# Two Helices Against a Flavodoxin-like Domain

The target is a flavodoxin-like domain-containing protein from Candidatus Poseidoniales.

Target sequence: MIEKENQIGIYYGSQTGNAELLASDAGALATAYGFENKVAGLDEISVEEFSQNKFVIICTSTWGDGEQPDNAQEMYDMISEVSNDALSGTHFAVLGIGDTAFEMFCESAREWDSLLEQKGGLRTFERAECDVDYEDEADEWLVSTLELMKTEQEKED

Starting binder sequence: QKKKKKDKKKKEREEKAFRLVILFLKIVVRILENIEEAYEKGDPEQLIKLIALLIRLYRRFVKRLAKKAEEAQ

The predicted pose of the binder on its target:
Amino acid sequence: MIEKENQIGIYYGSQTGNAELLASDAGALATAYGFENKVAGLDEISVEEFSQNKFVIICTSTWGDGEQPDNAQEMYDMISEVSNDALSGTHFAVLGIGDTAFEMFCESAREWDSLLEQKGGLRTFERAECDVDYEDEADEWLVSTLELMKTEQEKED
Amino acid sequence: QKKKKKDKKKKEREEKAFRLVILFLKIVVRILENIEEAYEKGDPEQLIKLIALLIRLYRRFVKRLAKKAEEAQ
Repeated sequence: MIEKENQIGIYYGSQTGNAELLASDAGALATAYGFENKVAGLDEISVEEFSQNKFVIICTSTWGDGEQPDNAQEMYDMISEVSNDALSGTHFAVLGIGDTAFEMFCESAREWDSLLEQKGGLRTFERAECDVDYEDEADEWLVSTLELMKTEQEKED
Repeated sequence: QKKKKKDKKKKEREEKAFRLVILFLKIVVRILENIEEAYEKGDPEQLIKLIALLIRLYRRFVKRLAKKAEEAQ
């Protein structure tokens, strides 16, 4: 039985850098909450590294046709191929930013949220779907998510 | 009529600014608790890290609050 590492993987998929900046902010907040954490692009980690975390936060943006950001597509495809219990023991939450002017608003976040649950992950907090003026909503969501993850961490055993 | 709608929008913006202040205060409390713990454990590297983090987050908070003041204009 492989035990998950007691840390948060904070991974981003970003076309224009906004989700990357949010992930960096999430890392700073996670450190404030006492979490060991790593902030990385979804293209900078392996499936094994992704799967080792007790906690995962995905920050992703969606534009145009609802495609995954360029730096997220390969990891999304690889996670889609893992066994349906590969993320058992992982607690996750997904933060999406987009533009409500597009019909495929936050589609990348919706896809990640569904995929992580399909692979055995336990949702910590409802995914966020933030519009273009996202900074306040994202900060509130991040604090709420980290409070919930800290509560879950304190339940260990 | 129009004055009442304008006053409602102004009140909503003031409430959002107040919520941002409350959110920041929650974060400060968390950091201060971890600073106290690091001090009690004699961990100066963690202390310096947490103080630097507090300064970084404060700068971000001030920038966000200034943006809200501009939106209220």

Everything below is computed, not measured: a model predicts each structure, and a score taken from that prediction, not a laboratory assay, decides how each variant compares.

## The middle of helix 2, by A28 and T31

What happens when the binder's L53, midway along its helix 2, becomes isoleucine (L53I)? The starting design serves as the first reference, and its predicted placement on the target is too uncertain to say what L53 touches. The variant is far superior by the score and becomes the new reference. A confident pose now appears, with I53 resting against the target's A28 and T31. The two side chains are equally greasy and equal in size, so the likely difference is shape: isoleucine branches closer to the backbone, which may suit this shallow surface.

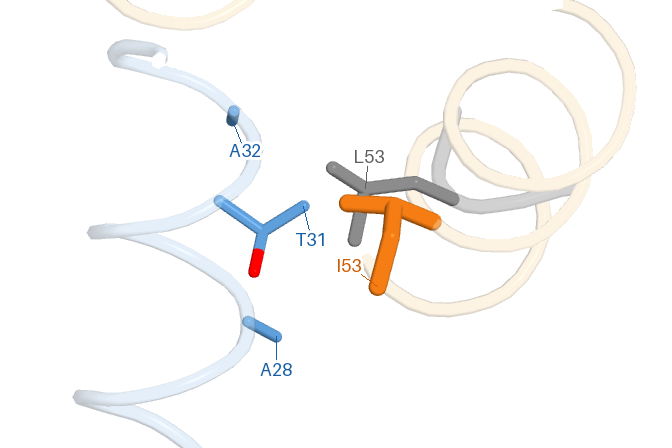
Close-up of L53I, with the old side chain in gray, the new one in orange and the target's A28, T31 and A32 in blue. The close-ups each come from a single predicted structure, whose polar contacts are dashed; only those that persist from model to model count as bonds in the text.

Can helix 2 trade two positive charges for R56I and K67Y? In the reference, the binder's R56 hydrogen-bonds to the target's S24, pairs with the acid D25 and lies along A28, while K67 only grazes D133. By the score the variant is level with the reference, which stays in place. Neither new side chain holds a steady contact. Elsewhere, N34 gains a hydrogen bond to the backbone of Y33, and I53 reaches A32. Those gains may offset the lost charge pairing, but the two swaps were made together, so their separate effects stay hidden.

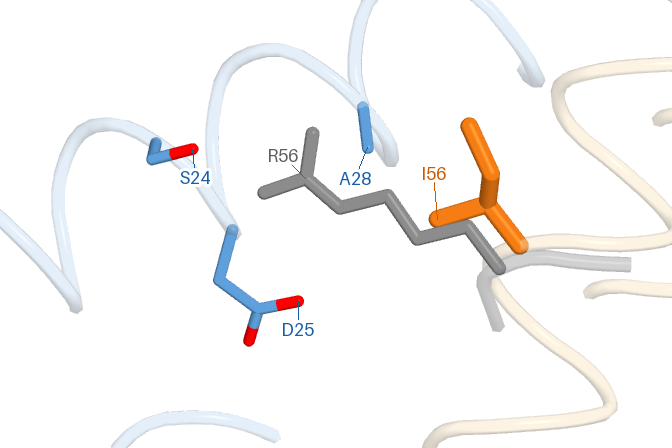
Close-up of R56I, with the target's S24, D25 and A28.

## Helix 1, by A32 and E147

What do K26R and I31A do together on the binder's helix 1? K26 has no steady partner in the reference, and I31 sits against the target's A32. This variant is superior by the score, so both swaps are carried forward. R26 now forms a salt bridge with the target's E147, replacing one that the binder's R30 used to make. The smaller A31 still meets A32, I53 also reaches A32, and N34 hydrogen-bonds to the backbone of Y33. A better-placed positive charge and a slimmer residue beside A32 could each help, but this pair cannot say which matters more.

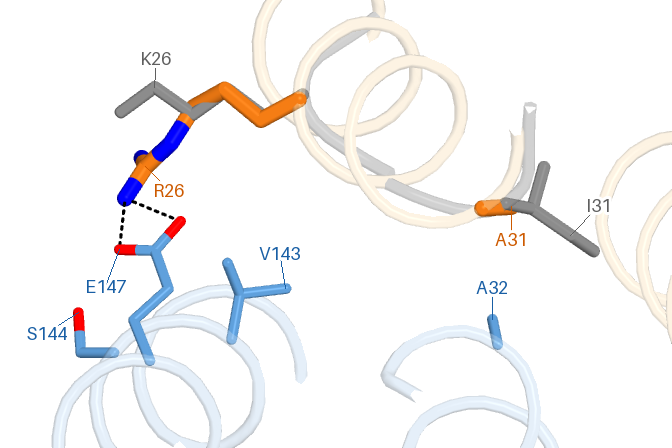
Close-up of K26R and I31A, with the target's A32, V143, S144 and E147.

## From T31 to the acidic helix

If isoleucine suits position 53, does it also suit position 50, one turn earlier on helix 2? L50 lies against the target's T31 and A32, and the swap is L50I. The variant is inferior by the score, and L50 stays. I50 makes only glancing contact with the same two residues, I53 lets go of A32, and R56 loses its contact with A28 and a hydrogen bond to the backbone of S24. Size and greasiness are unchanged, so the shape of the side chain is the likely issue here.

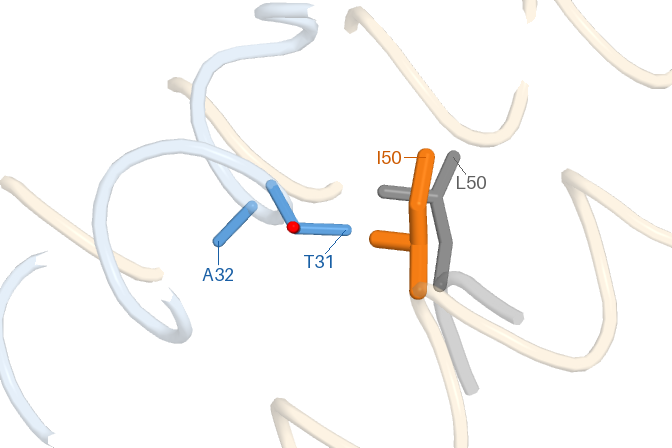
Close-up of L50I, with the target's T31 and A32.

How does the acidic side of the target respond to L23N and R64L? L23, on helix 1, nestles against the target's D139, E140 and V143. R64, on helix 2, lies along E135 and forms salt bridges with E135, D136 and D139. Changing both gives a variant that is inferior by the score, so neither swap is kept. N23 hydrogen-bonds to D139, through both its side chain and its backbone, and keeps V143. L64 retains only its contact with E135. New salt bridges from R30 to E147 and from K67 to D133 do not make up the difference. Losing a positive charge among so many acids is a plausible cause, though this pair alone cannot prove it.

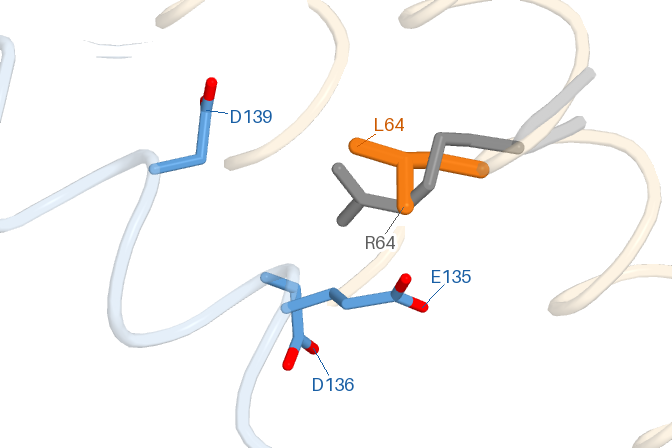
Close-up of R64L, with the target's E135, D136 and D139.

Does K68, near the end of helix 2, need its charge? It forms a salt bridge with the target's D136, and the swap is K68Y. The result is a tie by the score, and the reference keeps its lysine. Y68 stays with D136, hydrogen-bonding to it and lying against it. Tyrosine's polar hydroxyl and broad ring may together stand in for the lost charge.

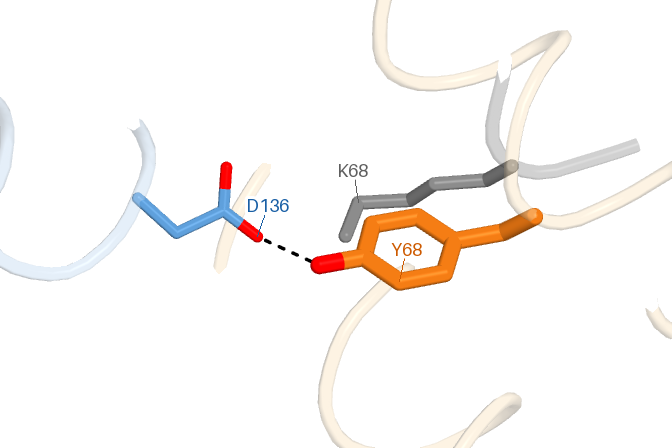
Close-up of K68Y, with the target's D136.

## Around Y33 and L29

What if K68Y is tried again, this time alongside R30Y on helix 1? R30 lies against the target's Y33 and forms a salt bridge with E154, while K68 still pairs with D136. The variant is superior by the score, and both tyrosines enter the reference. Y30 now touches Y33, E147 and K150, and Y68 holds D136 as before. Some contacts disappear, including the one between A31 and A32. Since K68Y made no clear difference alone, R30Y probably supplies most of the gain, perhaps because an aromatic ring suits the neighboring Y33.

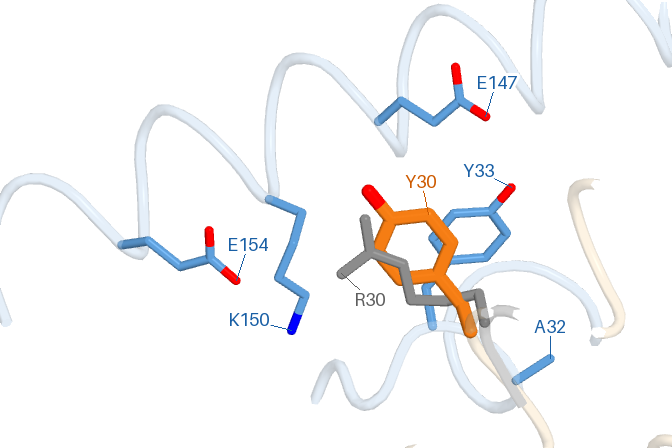
Close-up of R30Y, with the target's A32, Y33, E147, K150 and E154.

Can L57, on helix 2, give way to an acid (L57D)? The leucine sits against the target's L29, one greasy side chain on another. The variant is far inferior by the score, and L57 remains. D57 hardly meets L29 at all. A charged side chain is a poor match for a greasy neighbor, which probably explains much of the drop.

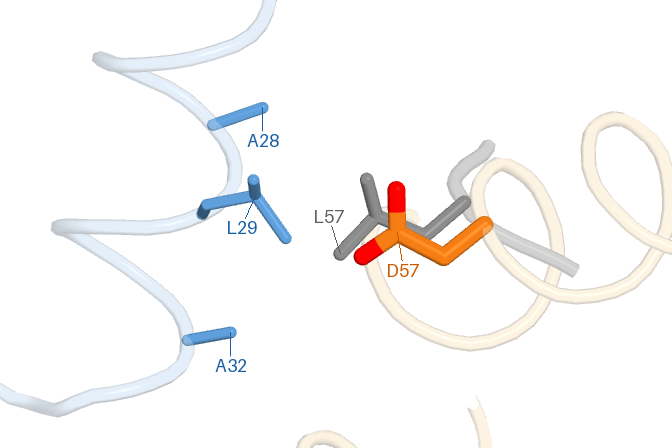
Close-up of L57D, with the target's A28, L29 and A32.

Does Y30 need its hydroxyl, and does I53 need its full length? The swaps are Y30F and I53V. Y30 touches the target's Y33, E147 and K150, and I53 touches A28, T31 and A32. By the score nothing much changes, so the reference stands. Both new residues keep every one of those contacts. The simplest reading is that the ring matters more than the hydroxyl at position 30, and that a slightly shorter branched side chain is tolerated at 53.

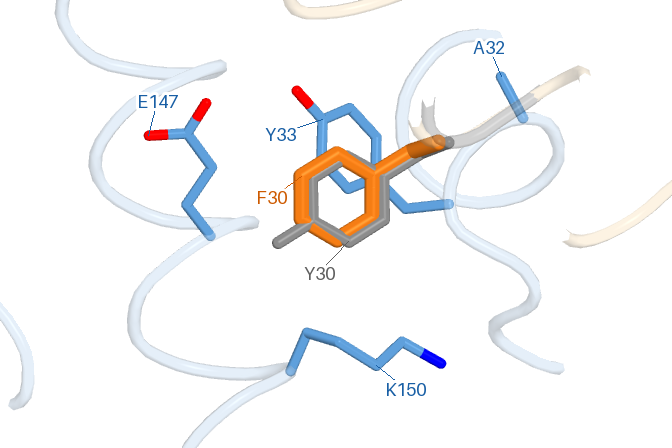
Close-up of Y30F, with the target's A32, Y33, E147 and K150.

What does N34R do near the end of helix 1? The binder's N34 hydrogen-bonds to the backbone of the target's A32 and Y33. The arginine variant is inferior by the score, and the asparagine is retained. R34 lies against Y33 and G34 but makes neither hydrogen bond, and I53 loses A32. A small polar side chain seems to fit here better than a long charged one.

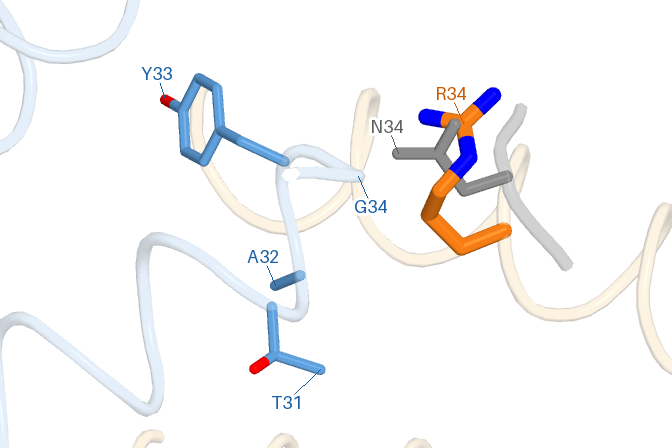
Close-up of N34R, with the target's T31, A32, Y33 and G34.

## Outer faces and the E140 to E147 stretch

Does an extra carbon matter at V62 of helix 2, which has no steady contact with the target? The swap is V62L. Variant and reference are even by the score, and the valine stays. L62 also finds nothing to hold, so a small change in greasy bulk has little to act on.

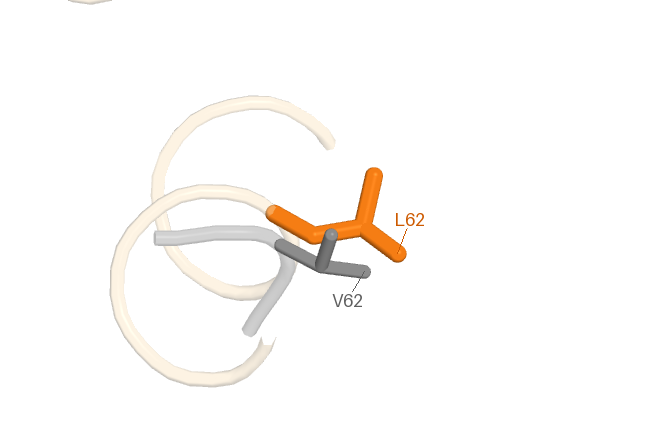
Close-up of V62L, where no target residue is close enough to be drawn.

What follows from trimming helix 1 with L23V and R26K? L23 touches the target's D139, E140 and V143, and R26 reaches V143 and pairs with E147. The variant is far inferior by the score, and both original residues stay. V23 loses V143, K26 keeps both of its partners, and I53 loses A32. The smaller side chain at 23 may leave a gap, but these modest changes do not fully explain so large a drop, and the pair does not show which swap is responsible.

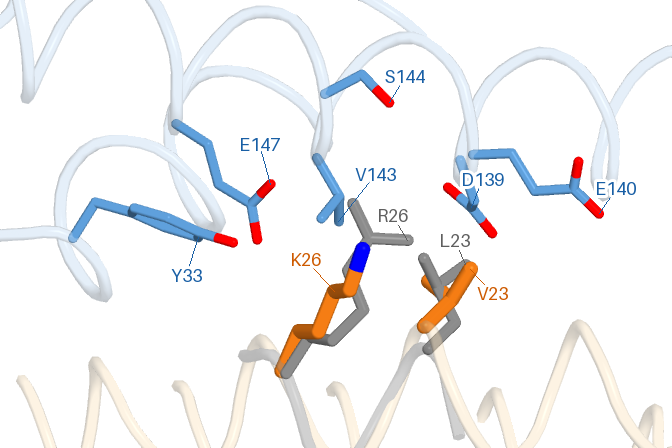
Close-up of R26K and L23V, with the target's Y33, D139, E140, V143, S144 and E147.

Can F18, early on helix 1, lose its whole side chain (F18G)? The phenylalanine has no steady contact with the target. The score hardly separates the two designs, and F18 stays. G18 touches nothing either, which fits a position that plays no direct part in the interface. Glycine often loosens helices, so a neutral result here does not show that the binder folds equally well.

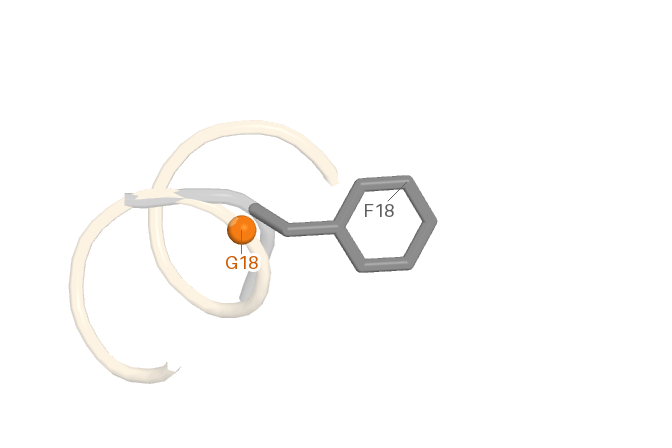
Close-up of F18G, where no target residue is close enough to be drawn.

How does the interface take two new acids, Y30E on helix 1 and R60E on helix 2? Y30 touches the target's Y33, E147 and K150. R60 lies against D25 and forms salt bridges with D25 and D139. The variant is far inferior by the score, and the reference is unchanged. The model no longer places the binder with confidence, so no new contacts can be read. Negative charges facing an acidic surface should repel it, though the two swaps cannot be judged separately.

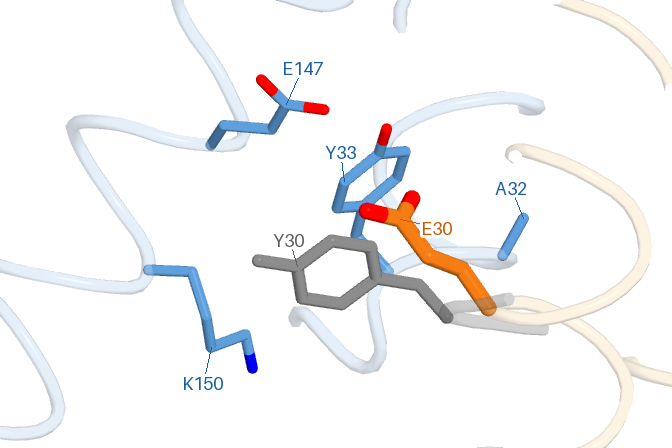
Close-up of Y30E, laid onto the earlier design's pose, with the target's A32, Y33, E147 and K150.

What does L23N do without a partner swap? The leucine rests against the target's D139, E140 and V143. This time the variant matches the reference by the score, and L23 stays. N23 keeps E140 and V143, while R64 exchanges a salt bridge with D136 for one with D25. Asparagine seems tolerable here, which makes R64L the likelier culprit in the earlier pair, although the reference has changed since then.

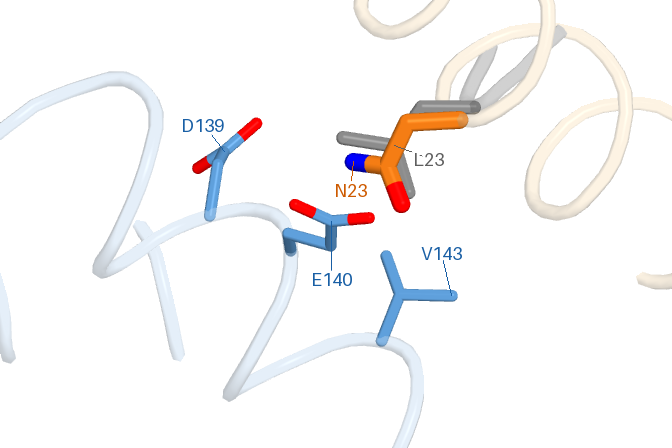
Close-up of L23N, with the target's D139, E140 and V143.

Do charges near the start of helix 1 count? The swaps are D7E, which keeps its charge, and K8E, which reverses it. Neither D7 nor K8 has a steady contact with the target. The variant is on a par with the reference by the score, and nothing is carried forward. E7 and E8 touch nothing either, so distance from the target probably mutes the change in charge.

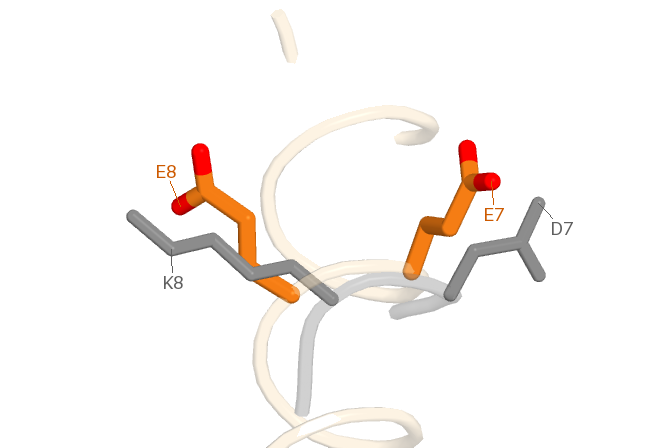
Close-up of D7E and K8E, where no target residue is close enough to be drawn.

## Where A31 and L50 meet T31 and A32

Is there room for more bulk, with A31L on helix 1 and L50Y on helix 2? A31 just brushes the target's A32, and L50 sits against T31. The variant is far inferior by the score, and both swaps are dropped. L31 does gain a firmer hold on A32, and Y50 keeps T31, but Y30 loses E147 and N34 loses its hydrogen bond to the backbone of Y33. The added bulk may disturb these neighbors, though the pair leaves each swap's share unknown.

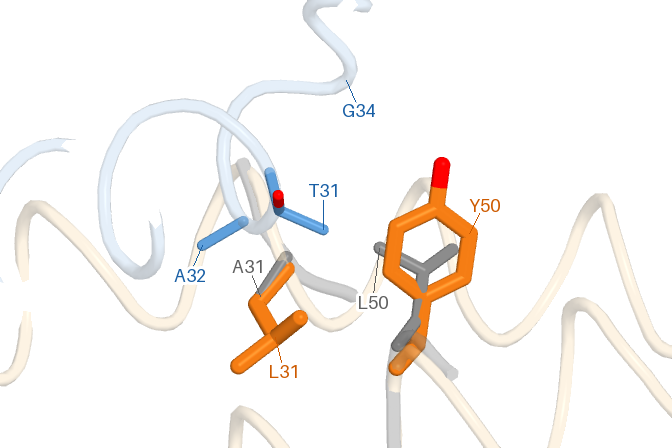
Close-up of L50Y and A31L, with the target's T31, A32 and G34.

The best design overall is therefore the reference set by R30Y and K68Y, which also carries L53I, K26R and I31A. By the score it is far superior to the starting design, and its predicted pose is confident.

Final binder sequence: QKKKKKDKKKKEREEKAFRLVILFLRIVVYALENIEEAYEKGDPEQLIKLIAILIRLYRRFVKRLAKYAEEAQ

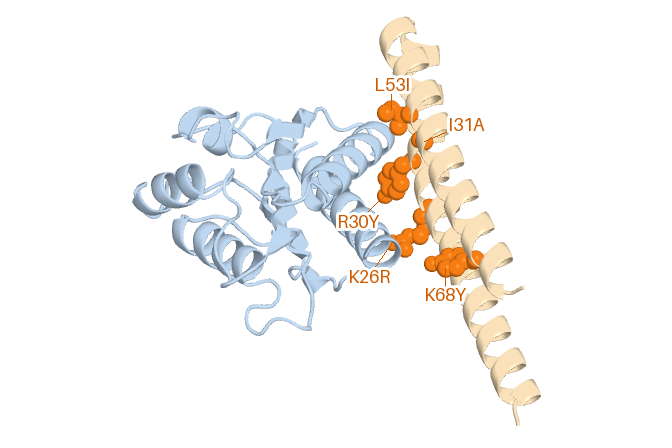
The whole final complex, with the target in pale blue, the binder in pale orange and the side chains that differ from the start as orange spheres.

## What this target wants from a binder

The predictions favor a greasy center with positive charge around it. On helix 2, position 53 wants a branched greasy side chain against the target's A28, T31 and A32: isoleucine does well, and valine appears to be tolerated. Position 50 favors leucine over isoleucine, and position 57 needs a greasy residue, not an acid, against L29.

On helix 1, position 30 favors an aromatic ring beside Y33, with or without the hydroxyl. Position 34 favors asparagine, which can hydrogen-bond to the target's backbone. Position 23 accepts leucine or asparagine, while valine is doubtful because it was tried only alongside R26K. Alanine at 31 belongs to a successful pair, and leucine there to a poor one, so small is the safer choice.

The target's acids, among them D25, D136, D139, E140 and E147, call for positive partners. In the final model R19, R26, R56, R60 and R64 fill that role. The evidence is suggestive for R60 and R64, whose replacements were tested only in pairs, and weaker for R56, whose loss in a pair cost nothing clear. Position 68 can be lysine or tyrosine, since both hold D136.

What to avoid is new negative charge at the contact surface, and extra bulk near A32. Swaps at 7, 8, 18 and 62, away from the target, changed little in these predictions, so effort is better spent on the positions that touch it.